# Tuning a minibinder against a DjlA domain protein

The target is a co-chaperone DjlA N-terminal domain-containing protein from Synechococcaceae. Every structure and binding effect here comes from computer prediction, not laboratory measurement.

Target sequence: MNPTTQHRLILKIVAGSAWADGHLEPQELAYLRSLLRRYGLEHDAELRELIQEPIPMAQTERWMADYLAQATETERLQLLGAIGNLMMADNAVSPEEHDLLDDYYTLMAGIPPRPESAPHLVKGVGQFFRRLVKAVRGDIA

Starting minibinder: SLLEDTEDLAEEIRDYLEDLGINHIVQVREKPDGRVSLLVILKDPDPEDEEDEEDEVGMIIPFFFDPSISEDEFEEVLAKVKRLAEEFLAEQQ

The 93-residue binder lays three strands against a largely helical surface. On its third strand, Val57, Met59, Ile60, Ile61 and Pro62 follow the target helix running from Leu77 to Asn85. The other two strands reach the target's His98, Asp99 and Asp102, acidic binder residues meet the target's Arg37 and Arg38, and the binder's second helix covers target residues from Glu73 to Gln78.

Each mutant is compared with the baseline, the best design so far.

## 1. Positions 31 and 58

With p.Lys31Tyr/p.Gly58Asn, predicted binding is reduced. On the first strand, Tyr31 trades lysine's salt bridges with the target's Asp99 and Asp102 for hydrogen bonds. Asn58, on the third, adds a hydrogen bond to the target's Asn85. Losing the positive charge may outweigh that gain, though neither mutation is isolated.

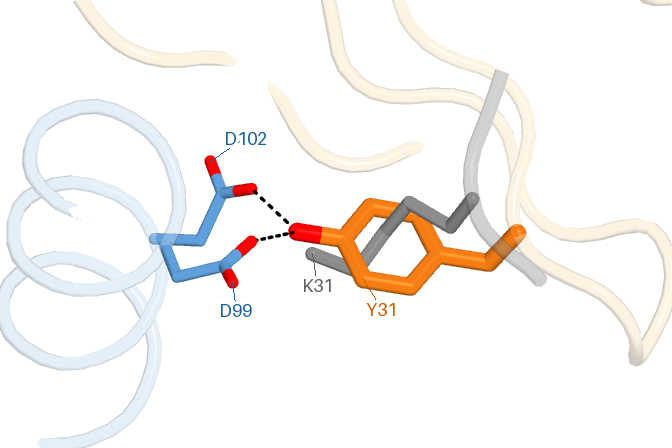
p.Lys31Tyr beside Asp99 and Asp102, with the old side chain gray, the new one orange and target residues blue. Dashes in these pictures mark polar contacts in a single prediction; a bond that most other predictions lack is treated as absent in the text.

## 2. Positions 25 and 59

The mutant p.Ile25Ala/p.Met59Asn is far inferior by the score, and the model cannot place it reliably. In the baseline, Ile25 rests on the target's Asn91 and Met59 on its Leu77. Both replacements remove nonpolar surface, so either could be responsible.

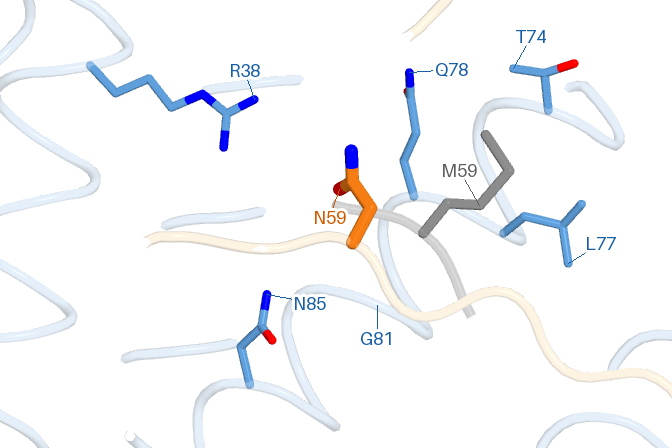
p.Met59Asn near the target's Leu77, Gln78 and Gly81.

## 3. Position 57

With p.Val57Ala, the binder is predicted to bind more tightly. Alanine gives up valine's side-chain packing against the target's Asn85 and Met88, but keeps the contact with Gly81 and the backbone hydrogen bond to Asn85. A smaller side chain may let the strand settle more comfortably against the helix. This becomes the baseline.

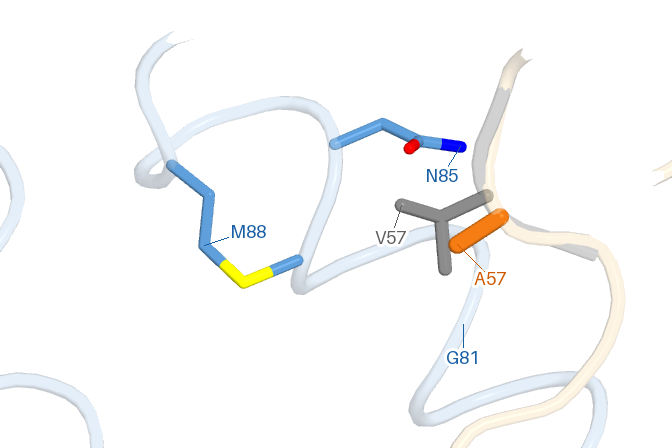
p.Val57Ala with the target's Gly81, Asn85 and Met88.

## 4. Positions 31 and 83

Predicted binding is sharply reduced by p.Lys31Glu/p.Arg83His, and no dependable pose emerges. Lys31 pairs with the target's Asp99 and Asp102 in the baseline, and Arg83, on the second helix, with its Glu73. Both positive charges disappear, and Glu31 would probably be repelled by the aspartates.

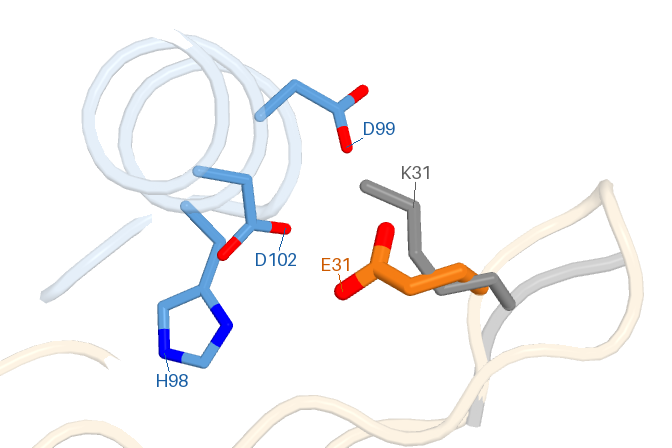
p.Lys31Glu, laid onto the earlier pose, near the target's His98, Asp99 and Asp102.

## 5. Position 57

The mutant p.Ala57Ser is inferior by the score. Serine still touches the target's Gly81, but the backbone hydrogen bond to Asn85 disappears, as does packing between the binder's Leu84 and the target's Leu77. The added hydroxyl may unsettle this close fit.

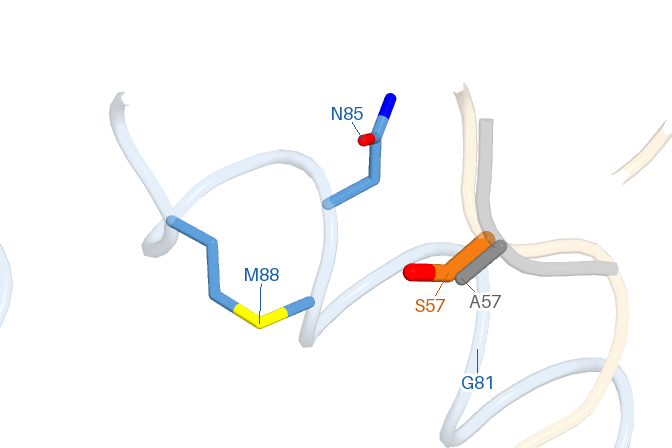
p.Ala57Ser with the target's Gly81, Asn85 and Met88.

## 6. Position 60

With p.Ile60Phe, the design is predicted to bind far more weakly, and its placement becomes uncertain. Ile60 makes a backbone-to-backbone hydrogen bond with the target's Leu77 and nestles among Leu80, Gly81 and Leu101. A rigid aromatic ring is probably a poor fit for that space.

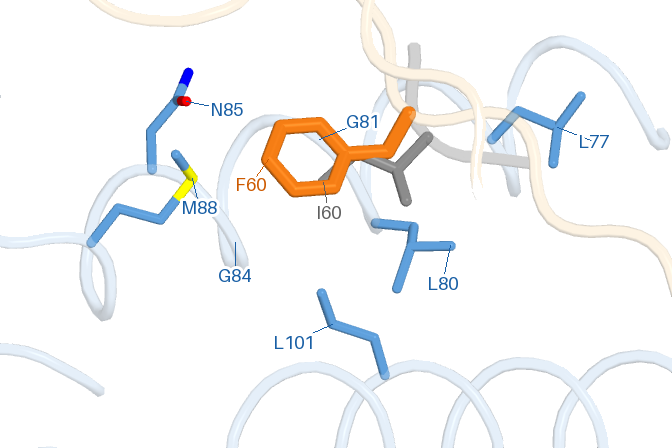
p.Ile60Phe among the target's Leu77, Leu80, Gly81 and Leu101.

## 7. Positions 29 and 39

The pair p.Arg29Asp/p.Leu39Trp is far inferior by the score and yields no trustworthy pose. The baseline's Arg29 lies against the target's Pro95 and His98 and forms a salt bridge with Asp99. Leu39, on the second strand, contacts the target's Val93, His98 and Leu101. Charge reversal, crowding or both could explain the loss.

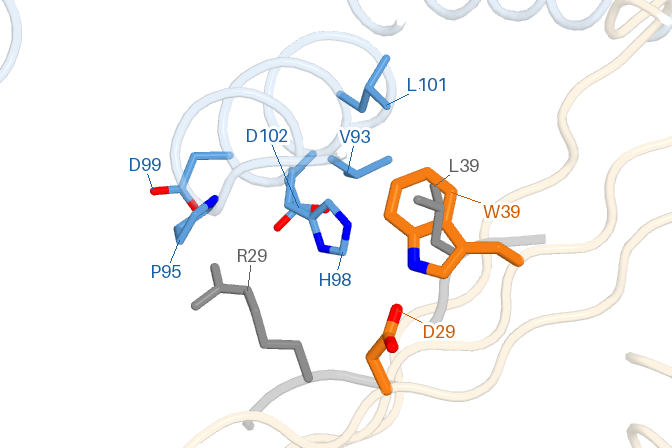
p.Arg29Asp/p.Leu39Trp near the target's Val93, His98, Asp99 and Leu101.

## 8. Position 27

After p.Gln27Glu, predicted binding is essentially unchanged. This first-strand residue exchanges a hydrogen bond to the target's His98 for packing against Val93 and His98, suggesting that the bond is replaceable. The baseline keeps glutamine.

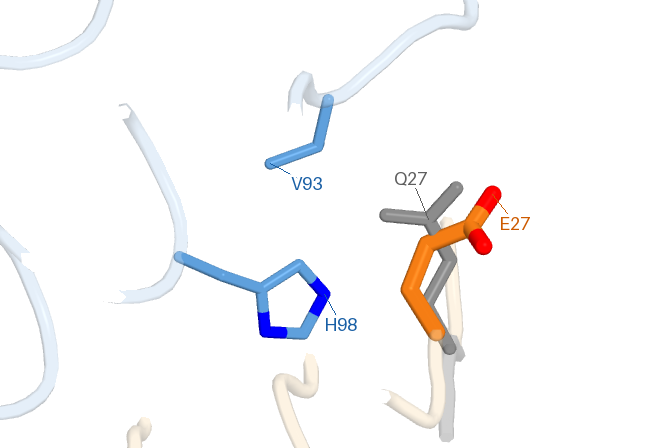
p.Gln27Glu beside the target's Val93 and His98.

## 9. Positions 57 and 65

The mutant p.Ala57Ser/p.Phe65Leu is about level with the baseline by the score. This time Ser57 keeps the backbone hydrogen bond to the target's Asn85 and adds another. Binder position 65 has no consistent target contact with either residue, so the contacts leave unclear why serine fares differently here. Neither mutation is kept.

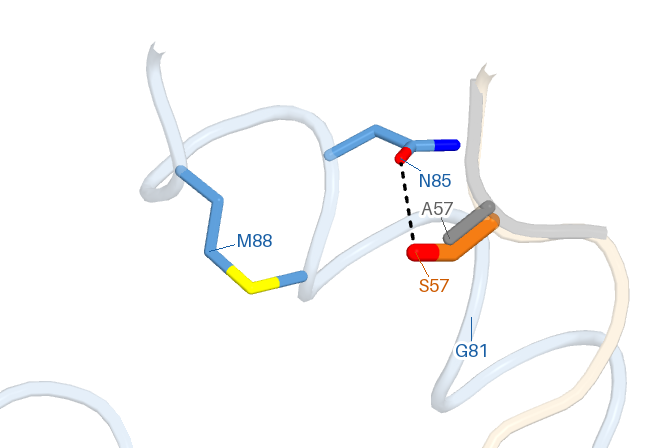
p.Ala57Ser with the target's Gly81, Asn85 and Met88.

## 10. Positions 31, 37, 41 and 60

With p.Lys31Arg/p.Ser37Arg/p.Ile41Tyr/p.Ile60Met, predicted binding is greatly reduced. Arg31 retains the salt bridges to the target's Asp99 and Asp102, and Arg37 reaches both where serine hydrogen-bonded to Asp102. Tyr41 stays on the target's Met88 and adds a hydrogen bond to Asn85, while Met60 extends isoleucine's contacts to Gly84.

Elsewhere, the binder's Ile25 and Lys43 lose the target's Asn91, and its Arg29 loses the salt bridge to Asp99. The larger side chains may gain local contacts at the expense of the overall fit.

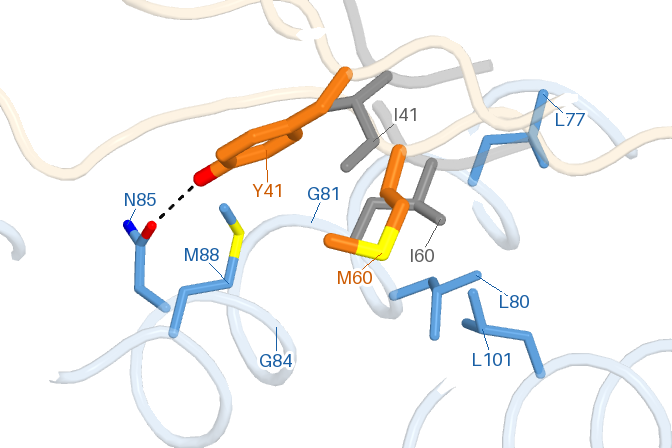
p.Ile41Tyr/p.Ile60Met near the target's Leu80, Gly84, Asn85 and Met88.

## 11. Positions 29, 37, 60 and 80

The combination p.Arg29Asn/p.Ser37Lys/p.Ile60Arg/p.Lys80Leu is predicted to bind far more weakly, with no reliable pose. It removes the charges that pair Arg29 with the target's Asp99 and Lys80 with its Glu73, and replaces the serine bonded to its Asp102. Arginine in the nonpolar site of Ile60 is a plausible culprit, but is not tested alone.

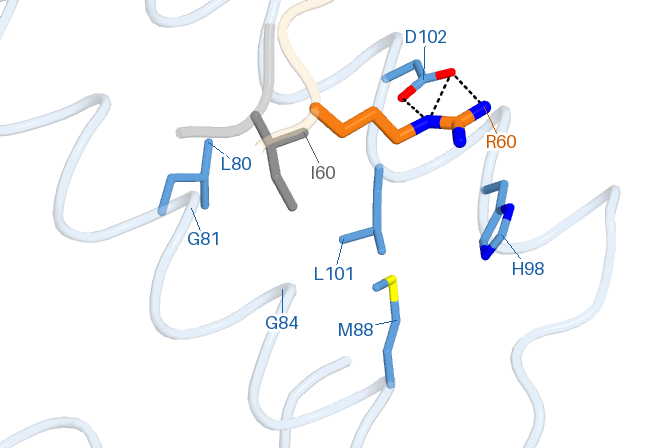
p.Ile60Arg near the target's Leu80, Gly81 and Leu101.

## 12. Positions 43 and 87

Predicted binding is about the same with p.Lys43Arg/p.Glu87Leu. On the second strand, Arg43 preserves lysine's hydrogen bond to the target's Asn91 and adds packing. On the second helix, Leu87 loses glutamate's hydrogen bond to the target's Thr74 and only grazes it. The effects may be small or may cancel, and the baseline stands.

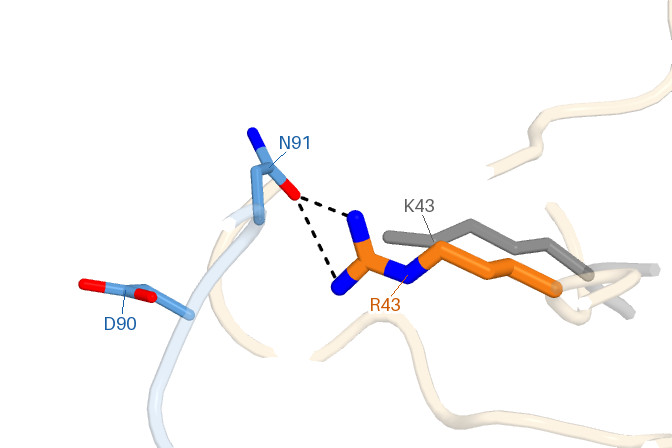
p.Lys43Arg beside the target's Asp90 and Asn91.

## 13. Position 54

The mutation p.Glu54Leu leaves predicted binding roughly unchanged. The loop residue Glu54 sits near the like-charged target Asp90, whereas leucine rests on the target's Tyr31. Relieving the apparent repulsion brings no clear benefit, perhaps because the loop can rearrange. Glutamate stays.

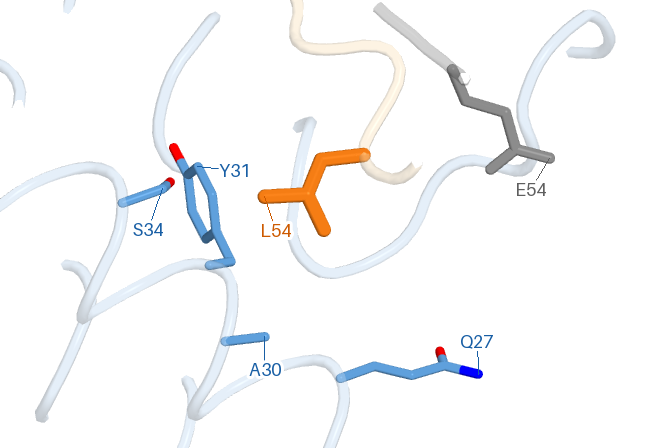
p.Glu54Leu, with the old binder laid onto the new pose, near the target's Ala30, Tyr31 and Ser34.

## 14. Positions 56 and 87

The mutant p.Glu56Ile/p.Glu87Phe is far superior by the score. Ile56, on the third strand, keeps contact with the target's Tyr31 and Asn85 and replaces a salt bridge to Arg38 with packing. Phe87 lies against the target's Thr74 instead of hydrogen-bonding to it. The binder's Asp44 and Pro45 also gain backbone hydrogen bonds to the target's Arg38, and Asp46 gains a salt bridge to its Arg37.

Nonpolar cover may suit these sites better than glutamate, which is costly to strip of water. The credit cannot be divided, and both mutations enter the baseline.

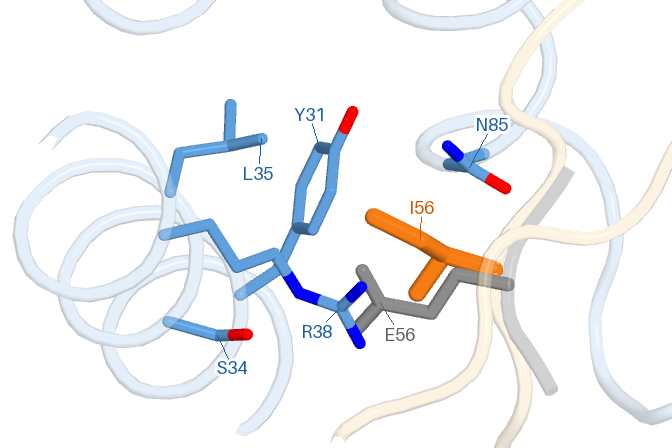
p.Glu56Ile among the target's Tyr31, Arg38 and Asn85.

## 15. Positions 23, 27, 46 and 89

With p.Asn23Tyr/p.Gln27Ser/p.Asp46Pro/p.Leu89Lys, predicted binding is improved. Ser27 keeps the hydrogen bond to the target's His98 that glutamine makes in this baseline, but drops one to the Val93 backbone. Pro46 gives up the salt bridge to the target's Arg37, and neighbouring Asp44 loses its bonds to Arg38. Binder positions 23 and 89 make no lasting target contact.

In return, the binder's Ile25, Leu39 and Pro47 gain packing on the target's Ala92, Leu101 and Arg38, respectively. Proline might steady the loop, though no mutation is isolated. All four are carried forward.

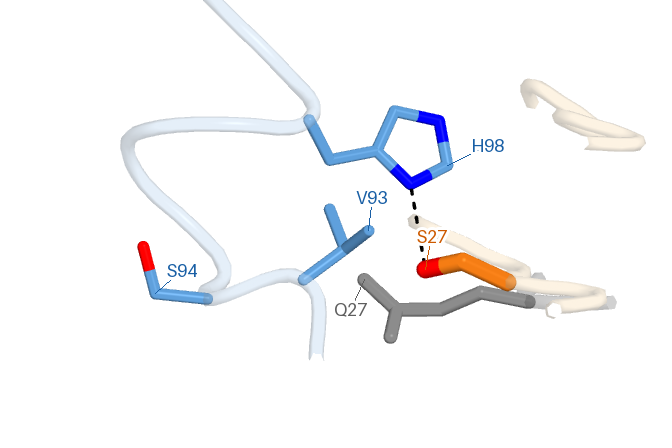
p.Gln27Ser near the target's Val93, Ser94 and His98.

## 16. Position 27

After p.Ser27Asp, predicted binding is essentially unchanged. Aspartate packs against and hydrogen-bonds to the target's His98 just as serine does, consistent with a position that accepts several polar residues. Serine stays.

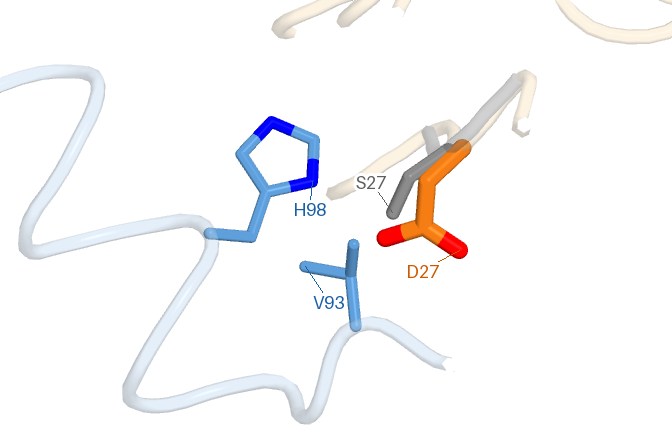
p.Ser27Asp beside the target's Val93 and His98.

## What the target wants

The best design is mutant 15, which carries p.Asn23Tyr/p.Gln27Ser/p.Asp46Pro/p.Glu56Ile/p.Val57Ala/p.Glu87Phe/p.Leu89Lys. It is predicted to bind far more tightly than the start, with a confidently modelled interface.

Final sequence: SLLEDTEDLAEEIRDYLEDLGIYHIVSVREKPDGRVSLLVILKDPPPEDEEDEEDIAGMIIPFFFDPSISEDEFEEVLAKVKRLAEFFKAEQQ

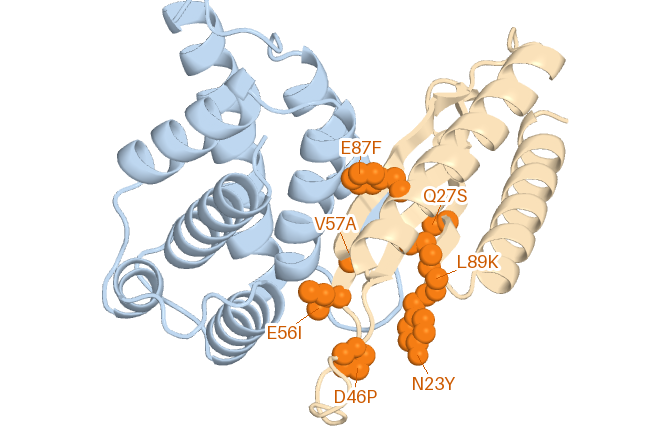
The final complex, with the target pale blue, the binder pale orange and side chains that differ from the start as orange spheres.

The predictions favor a closely fitted, mostly nonpolar third strand. The clearest evidence is for alanine at binder position 57, against the target's Gly81, and isoleucine at 60, between its Leu80 and Leu101. The binder's Met59, Ile61, Pro62 and Phe64 extend this surface from the target's Leu77 to Tyr105. Ile56 and Phe87 are favored as a pair, covering the target's Tyr31, Arg38 and Thr74.

Around that core, the predictions favor keeping the binder's Arg29 and Lys31 opposite the target's Asp99 and Asp102, and Lys80 opposite its Glu73. Small Ser37 and moderately sized Leu39 suit the area around the target's His98, while Ile25 and Lys43 hold its Asn91 loop. These preferences rest on combined mutations. Binder positions 27 and 54 appear more forgiving.

The changes to avoid, on these predictions, are an aromatic ring at binder position 60 and combinations that remove positive charge opposite the target's acids, strip away nonpolar contacts or crowd the strands with larger side chains.